# Changing a minibinder at a hydrolase surface

The target is a hydrolase from Hyphomicrobiales, possibly a single domain: MGPPTLYLDVDGVVTTVGYQRQAGKDTLNPAQVALVAALVREFDARVVVSSTWRVDDCRPTLVEAGLPENCFHPDWRTAILPTSRDAETGGMLPAEQAGRGDEITEHATRNRITHYLVLDDVEVGPAHAGRHVRPLAEAGLREADVALARSRLARM

The starting minibinder has 91 residues: MTELERKIREFDRELYLIEGDLDRLRRRVERGSADPEQIFLHLKNKMRGLASYARQLIDENPKLEEKFGGLIIRLFKTAFDIEEAYKRKRQ

Predicted complex (target, then binder):
């Protein structure tokens, strides 16, 4: 059994709109990054970025905010997959229309990852049931979310 | 909080986040790194979803047209300008 993988979202997890309005646009919340870092250290976990922040290399920003330098999986970000055709409802928020769960499945399948957890404020689908810790988007990652994450990682 | 107020808050949050995504795309284009064509498509699809959602909110409360109409137009202009800058660098 190898180290677990953490699929990490950024917005709504380690930063929020509220935090950025107060501390500056595109800034990460060091307290929330520290919570992720604690999970990484406890489980010797490997981080994969599953966020729109991954369009640019955001690893230096995450490290500056407190992630361990060597915590990233060699394949450090999920691929950006073509958007699903689900524009039929028209009322869905953009985040709900993203194929986040499909991107995680693609990455995990390609890398043969079976021991993982998803930290993401959006829905990722039933394929990841029991493997998804979902912070409230306005709050980001909190101690209760970490306790749930720790509990799930310990059982794997 | 009412259902409409919740939807407006979610719209404002998504707008703020899309603006950040556009800033990150602009910087990638300015650096001339990789071809960001799939990223352009992804962001345009998110913006179309947001515009559709705004249209629904305006249909429910016409007063919102003044607030949201200009915001959506500005988003599309920003994305267009970034894409045109990318095309010029690839001449």
């Amino acid at each position: 059994m190898g180290p677990p993988t953490l699929y990490l979202d950024v917005d709504g997890v380690v930063t929020t709109v509220g935090y950025q309005r107060q501390a500056g646009k595109d800034t990460l919340n060091p307290a929330q990054v520290a919570l992720v870092a604690a999970l990484v250290r406890e489980f010797d976990a490997r981080v994969v970025v599953s966020s729109t922040w991954r369009v640019d290399d955001c690893r230096p920003t995450l490290v500056e905010a407190g992630l361990p330098e060597n915590c990233f999986h060699p394949d450090w970000r999920t691929a950006i997959l073509p958007t699903s055709r689900d524009a039929e409802t028209g009322g869905m928020l953009p985040a709900e229309q993203a194929g986040r769960g499909d991107e995680i499945t693609e990455h995990a399948t390609r890398n043969r990852i079976t021991h993982y957890l998803v930290l993401d404020d959006v829905e990722v689908g039933p394929a990841h049931a029991g493997r998804h810790v979902r912070p409230l988007a306005e709050a980001g990652l909190r101690e209760a979310d970490v306790a749930l994450a720790r509990s799930r990682l310990a059982r794997m | 909080m009412t259902e409409l107020e919740r939807k407006i808050r979610e719209f404002d949050r998504e707008l703020y986040l899309i603006e950040g995504d556009l800033d990150r795309l602009r910087r990638r284009v300015e650096r001339g790194s990789a071809d960001p064509e799939q990223i352009f498509l992804h962001l345009k699809n998110k913006m179309r979803g947001l515009a559709s959602y705004a249209r629904q909110l305006i249909d429910e409360n016409p007063k919102l047209e003044e607030k949201f109409g200009g915001l959506i137009i500005r988003l599309f202009k920003t994305a267009f300008d970034i894409e045109e800058a990318y095309k010029r660098k690839r001449q």

The target's site combines hydrophobic side chains (Val17, Trp53, Val55, Ile80, Leu93), acidic ones (Asp11, Asp26, Asp56) and a loop running through Pro82 and Arg85. The binder meets it with helices 1 and 2.

All structures and outcomes here are model predictions, untested by experiment. Each variant is made from, and compared with, the best design so far, called the template.

## Leucine in place of Asn45, glutamate in place of Lys46

On helix 2, Asn45 grazes the target's Gln97, and Lys46 its Thr52 and Pro94. Do these changes weaken or strengthen binding?

They weaken predicted binding sharply, leaving no reliable bound arrangement. Lost polar groups or added negative charge could be responsible.

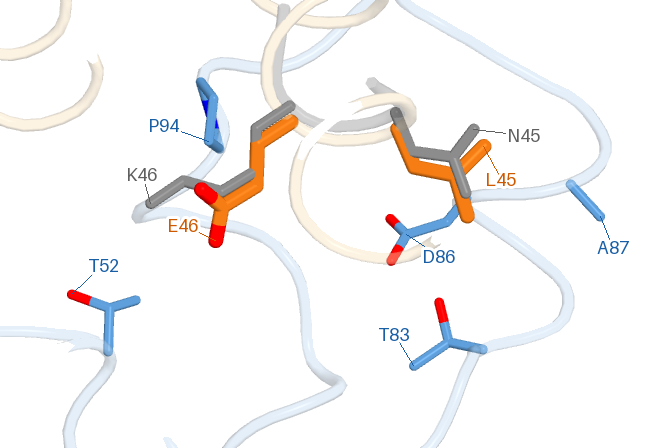
Leu45 and Glu46 near target Thr52 and Pro94, with old side chains gray, new ones orange and target residues blue. In every panel, a dashed line is a polar contact in that particular model; the text counts only contacts that most of the models share.

## Glutamate in place of Asp23

Asp23, on helix 1, lies near the target's similarly negative Asp26. Weaker or stronger: the binder with glutamate here?

Neither, by prediction, so the template stays. Glu23 brushes target Asp26, and binder Tyr16 gains a backbone hydrogen bond with target Lys25. Keeping the charge may explain the steady result.

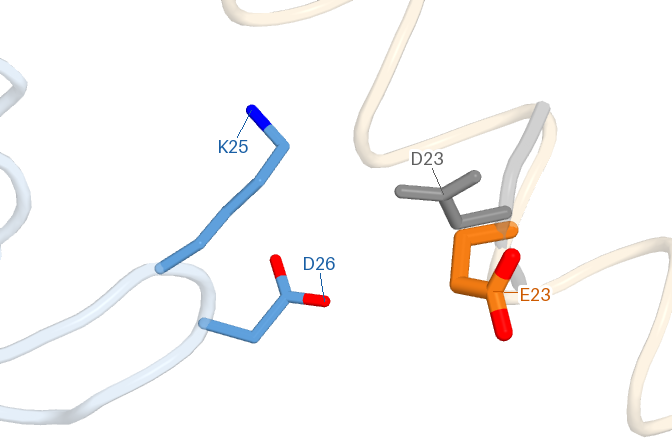
Glutamate in place of Asp23, beside target Lys25 and Asp26.

## Tryptophan in place of Glu10, methionine in place of Arg24

On helix 1, Glu10 rests against target Leu93 near Glu96, while Arg24 forms a salt bridge with target Asp26 and leans on Trp53. Is this variant at least as good as the template?

No, it is predicted to fall far short, with no convincing placement. Methionine cannot form the salt bridge, but either change could be at fault.

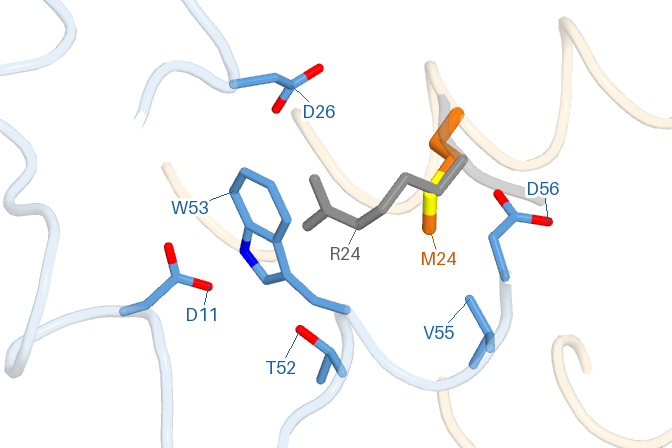
Methionine in place of Arg24, near target Asp26 and Trp53.

## Tryptophan in place of Glu10

Now only Glu10, the neighbor of target Leu93, changes. Does tryptophan alone weaken or strengthen binding?

It greatly weakens modelled binding, and the placement is again uncertain. Tryptophan therefore does harm even with binder Arg24 intact, perhaps because its rings are too bulky here.

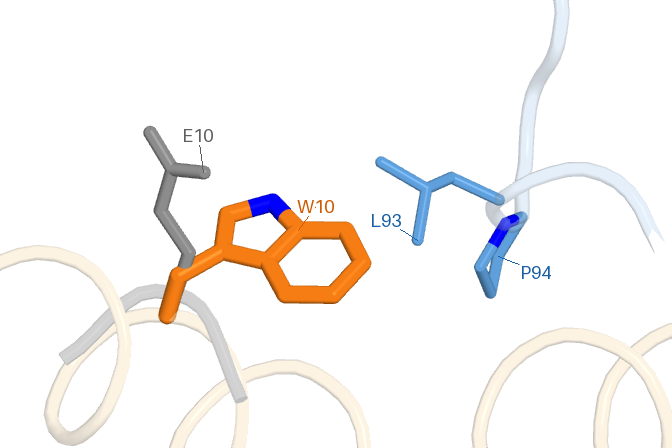
Tryptophan in place of Glu10, beside target Leu93 and Pro94.

## Lysine in place of Arg27, phenylalanine in place of Tyr53

Arg27 on helix 1 pairs with target Asp26, and Tyr53 on helix 2 lies against target Leu93. Is the changed binder weaker or stronger?

Neither, as computed, and neither change is kept. Lys27 only skims target Asp26, and Phe53 has no lasting target contact. Retaining a positive charge and an aromatic ring may suffice.

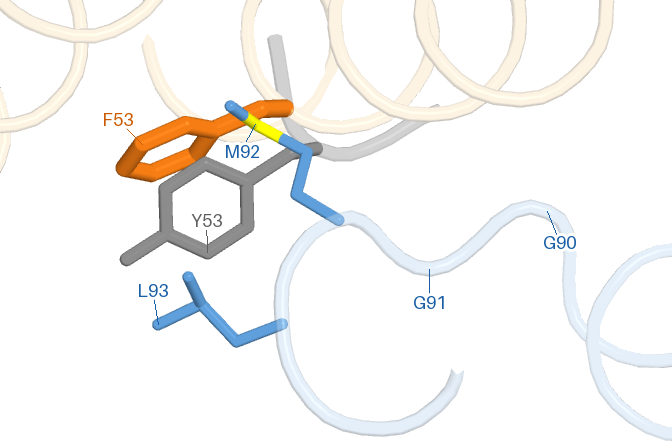
Phenylalanine in place of Tyr53, near target Met92 and Leu93.

## Leucine in place of Tyr16, serine in place of Asp21

On helix 1, Tyr16 covers the target's Val17, Gln20 and Arg21, while Asp21 hydrogen-bonds to its Thr52 near Asp11. You need to match the template at least: does this variant clear that bar?

No, the prediction falls far below it and gives no dependable complex. Both replacements are smaller and may give up useful contacts.

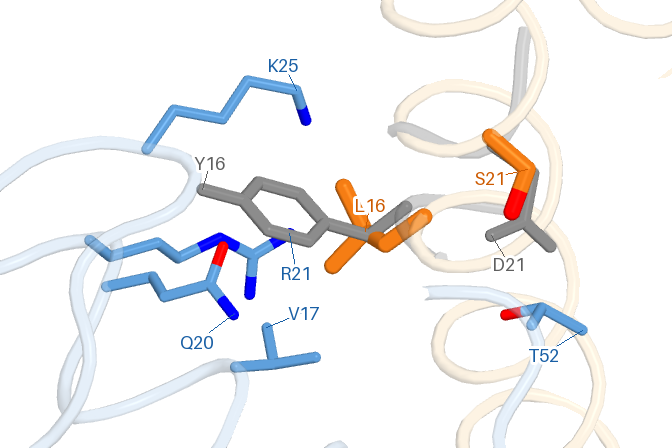
Leu16 and Ser21 overlaid on the template's pose, near target Val17, Arg21 and Thr52.

## Serine in place of Tyr16

This change alone removes the ring lying across target Val17, Gln20 and Arg21. Does it weaken or strengthen binding?

It weakens predicted binding severely, and the binder cannot be placed with confidence. Together with the leucine variant, this suggests the patch needs a broad side chain.

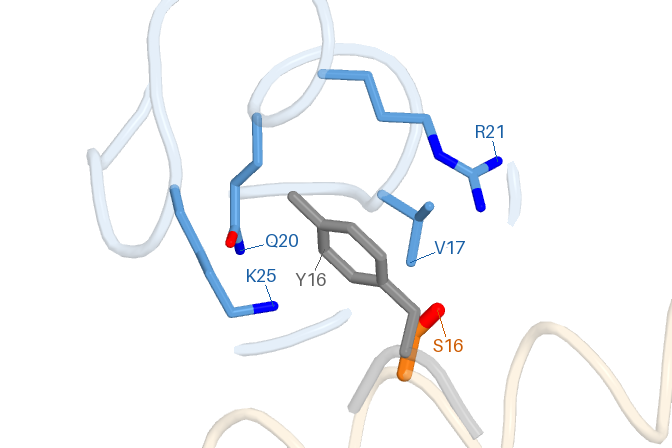
Serine in place of Tyr16, overlaid on the template's pose beside target Val17, Gln20 and Arg21.

## Methionine in place of Arg31, asparagine in place of Tyr53

Arg31 on helix 1 forms a salt bridge with target Asp56, and Tyr53 meets target Leu93. Weaker or stronger with both replaced?

Much weaker in the model, with no settled pose. The variant gives up both a charge and a ring, and their effects cannot be separated.

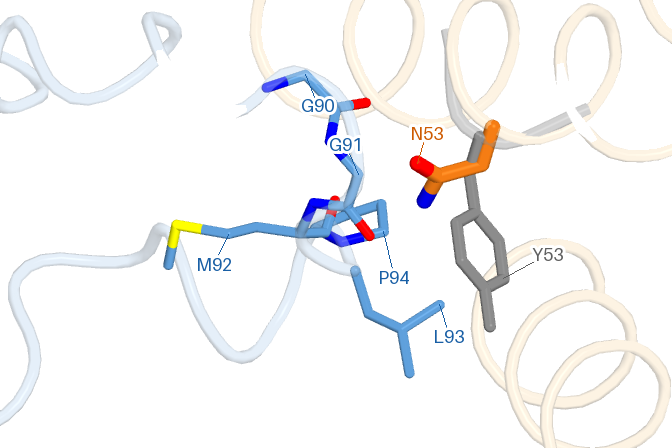
Asparagine in place of Tyr53, overlaid on the template's pose near target Leu93.

## Alanine in place of Ser52

Ser52 on helix 2 just reaches target Gly90. Does the alanine variant meet the template's standard?

Yes, it is predicted to match it, though the template stays. Ala52 grazes target Gly91, suggesting a peripheral position where the hydroxyl matters little.

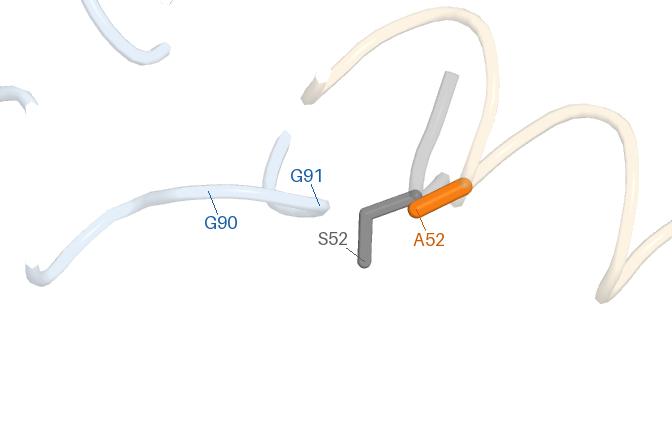
Alanine in place of Ser52, beside target Gly90 and Gly91.

## Tryptophan in place of Glu19, glutamine in place of Gly49

Glu19 on helix 1 brushes target Lys25, and Gly49 on helix 2 skims target Met92, Pro94 and Gln97. Do larger residues weaken or strengthen binding?

They greatly weaken computed binding, and no trustworthy pose emerges. Glutamine may crowd the target's loop, although tryptophan could also be responsible.

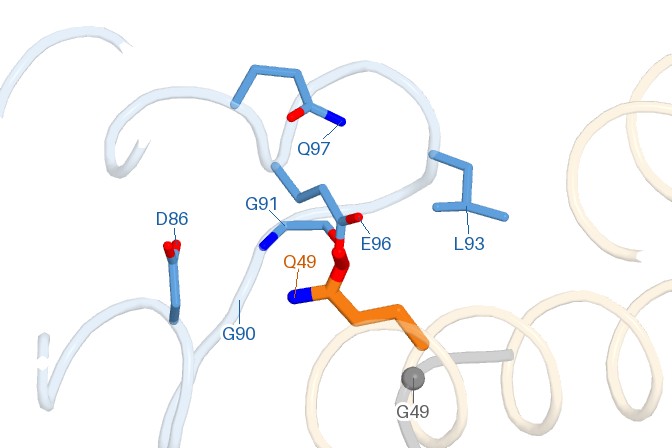
Glutamine in place of Gly49, near target Leu93 and Gln97.

## Glutamine in place of Glu10, tyrosine in place of Arg13

Along helix 1, Glu10 contacts target Leu93, and Arg13 target Val17. Weaker or stronger: the binder with both made neutral?

Far weaker, by prediction, with its position unresolved. Glutamine preserves glutamate's shape, so the rigid tyrosine seems the likelier cause, but it is not tried alone.

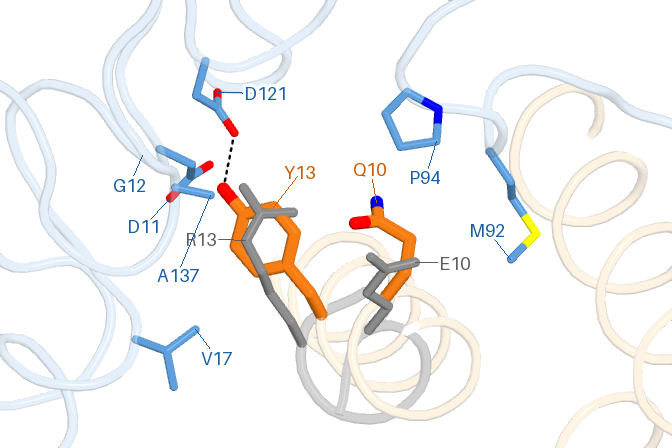
Gln10 and Tyr13 near target Val17, Pro94 and Ala137.

## Proline in place of Ile39

Ile39, early in helix 2, sits against target Val55. Is the proline variant at least as good as the template?

Yes, it is predicted to surpass it by far, and it becomes the template. Pro39 keeps the contact with target Val55. Binder Gln38 now meets target Pro82 and hydrogen-bonds to the Thr83 backbone, while binder Arg24 gains a salt bridge with target Asp11. The binder's Asp23 no longer lies close to target Asp26, and its His42 leaves target Ile80.

Proline is often tolerated in a helix's first turn, and its rigidity may help seat this end against the target's loop.

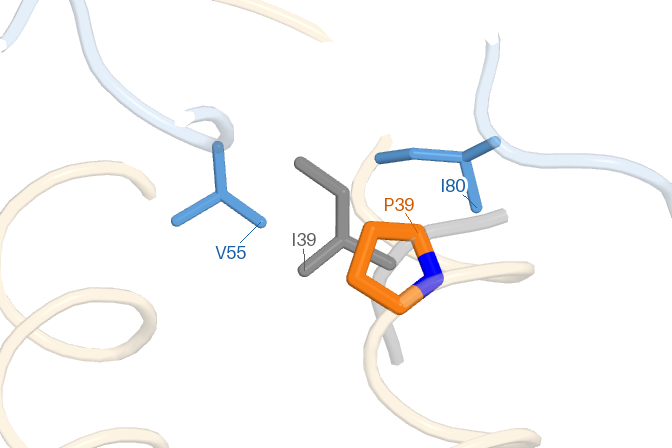
Proline in place of Ile39, beside target Val55 and Ile80.

## Histidine in place of Arg27, tyrosine in place of Leu41

Arg27 pairs with target Asp26, while Leu41 on helix 2 rests on target Arg85. Do these changes weaken or strengthen binding?

They weaken predicted binding drastically, leaving no credible placement. Mostly neutral histidine is a poor salt-bridge partner, and tyrosine may crowd the loop.

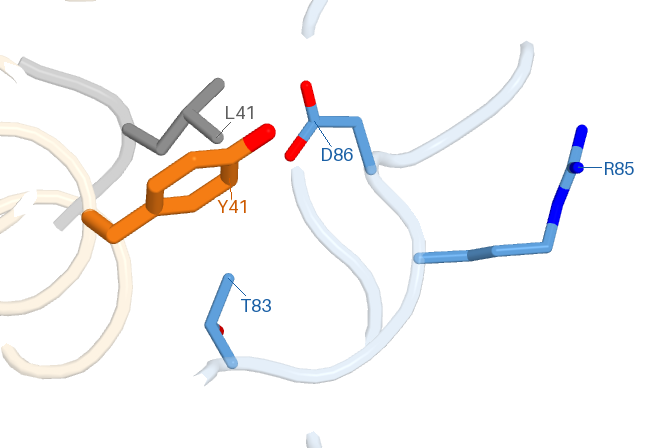
Tyrosine in place of Leu41, near target Thr83 and Arg85.

## Asparagine in place of Leu17, leucine in place of Gln38

Leu17 on helix 1 touches target Asp11 and Val17, and Gln38 engages target Pro82 and Thr83. Is this variant weaker or stronger?

Much weaker, as modelled. Asn17 keeps only target Asp11, and Leu38 meets target Ile80 and Pro82 without the hydrogen bond. Binder Leu41 and His42 lose loop contacts, although Arg13 gains target Ala137. The lost packing and hydrogen bond probably outweigh the gains.

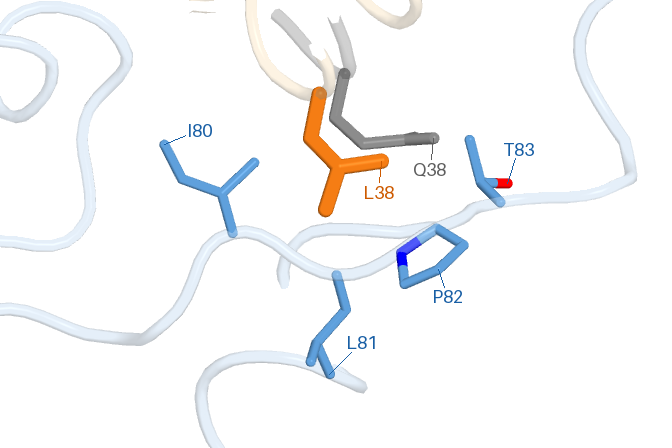
Leucine in place of Gln38, beside target Ile80, Pro82 and Thr83.

## Phenylalanine in place of Arg24, tyrosine in place of His42

Arg24 bridges target Asp11 and Asp26 beside Trp53. On helix 2, His42 hydrogen-bonds to the target's Leu81 backbone and touches its Thr83. Does this variant reach the template's level?

No, it is predicted to fall far short, and the pose shifts. Phe24 lies against target Asp26, Thr52 and Trp53, and Tyr42 against target Ile80. Despite new contacts elsewhere, binder Arg13 and Tyr16 leave target Val17. Aromatic packing apparently cannot replace the polar links.

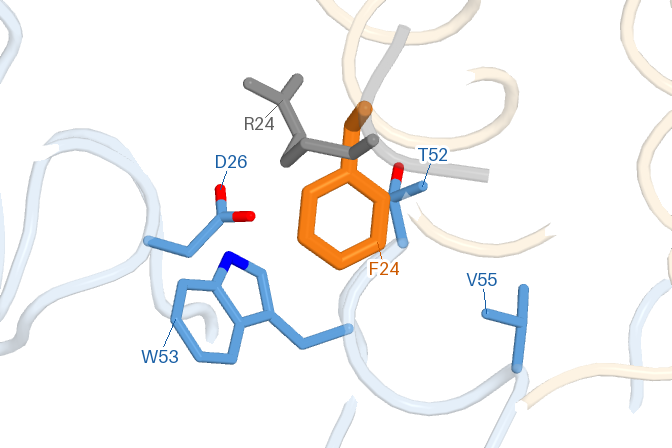
Phenylalanine in place of Arg24 near target Asp26 and Trp53, with the old binder overlaid on the new pose.

## Isoleucine in place of Glu10, valine in place of Arg28

Glu10 touches target Leu93. Arg28, also on helix 1, rests on target Val55 and hydrogen-bonds to its backbone, near target Arg77. Do these changes weaken or strengthen binding?

They strengthen predicted binding, and both enter the template. Ile10 meets target Leu93, Val28 meets target Val55 and Asp56, and Pro39 adds target Ile80. Target Arg21 loses both a salt bridge with binder Asp12 and a like-charged neighbor, binder Arg74. Better hydrophobic matching and less repulsion may explain the gain, though neither change can be credited alone.

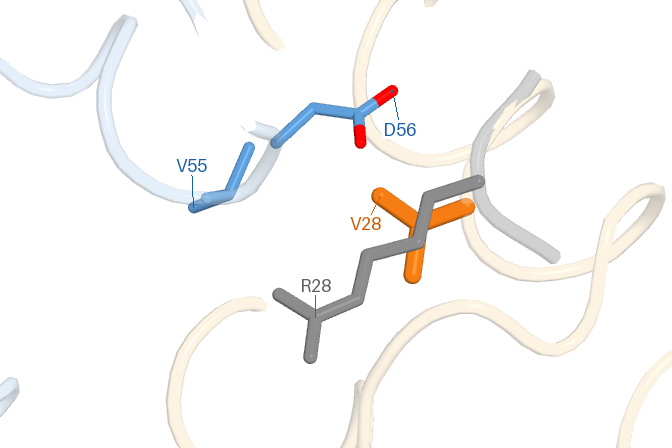
Valine in place of Arg28, beside target Val55 and Asp56.

## Threonine in place of Asn45, glutamate in place of Arg48

On helix 2, Asn45 now makes backbone-mediated hydrogen bonds with target Ser84 and Gln97, while Arg48 skims target Arg85, Asp86 and Ala87. Weaker or stronger with these replacements?

Neither, in the prediction, so the template stands. Thr45 only grazes target Ala87, and Glu48 has no persistent contact. The contacts do not explain why losing those bonds costs so little.

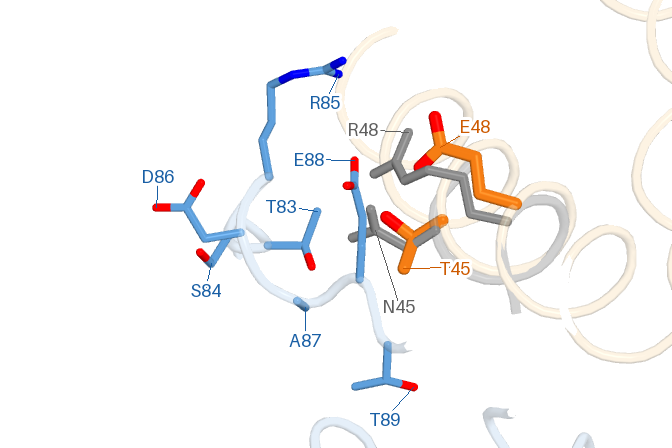
Thr45 and Glu48 beside target Ser84, Arg85 and Ala87.

## Proline in place of Val28, aspartate in place of Gln38

Val28 rests on target Val55 and Asp56, and Gln38 holds target Pro82 and Thr83. Does this variant at least equal the template?

No, its computed binding is far poorer. Neither new residue keeps a steady contact, and binder His42 loses target Leu81 and Thr83. Proline may distort helix 1, and aspartate may be too short to reach the loop.

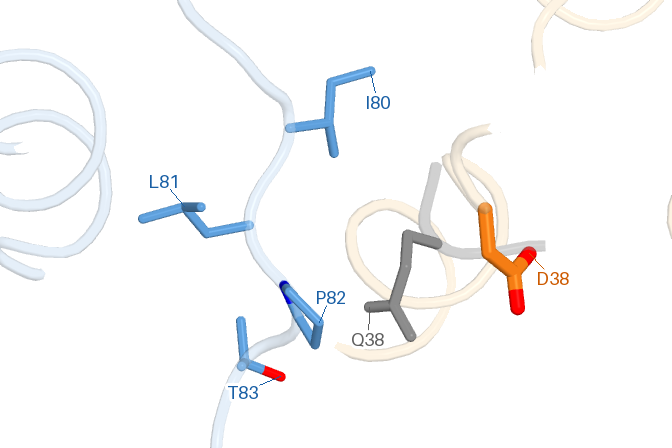
Aspartate in place of Gln38, near target Pro82 and Thr83.

## What this target wants from a binder

The best design has isoleucine in place of Glu10, valine in place of Arg28 and proline in place of Ile39. It is predicted to bind far better than the start, with a confidently modelled interface.

Its sequence is: MTELERKIRIFDRELYLIEGDLDRLRRVVERGSADPEQPFLHLKNKMRGLASYARQLIDENPKLEEKFGGLIIRLFKTAFDIEEAYKRKRQ

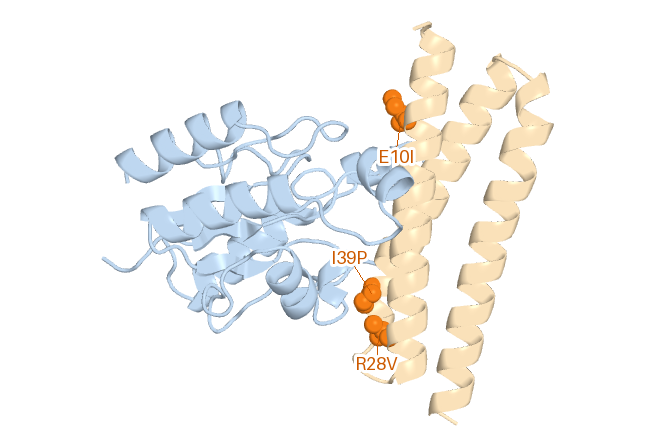
The final complex, with the target pale blue, the binder pale orange and side chains that differ from the start as orange spheres.

On helix 1, the predictions favor aromatic Tyr16, hydrophobic Leu17 and long-chained Arg13 around target Val17, with Asp21 hydrogen-bonding to target Thr52. They favor positive side chains at binder positions 24, 27 and 31, facing target Asp26 and Asp56. As a pair, branched hydrophobic residues at 10 and 28 suit target Leu93 and Val55.

On helix 2, they favor proline at 39, the only gain traced to a single change. Binder Gln38 and His42 supply hydrogen bonds to the target loop's backbone, while Leu41 and Tyr53 add packing.

The predictions argue against tryptophan at 10 and serine at 16. Paired changes also caution, less directly, against bulk at 49, proline at 28, and removing the charges and hydrogen-bonding groups that face the target's aspartates and its loop around Pro82.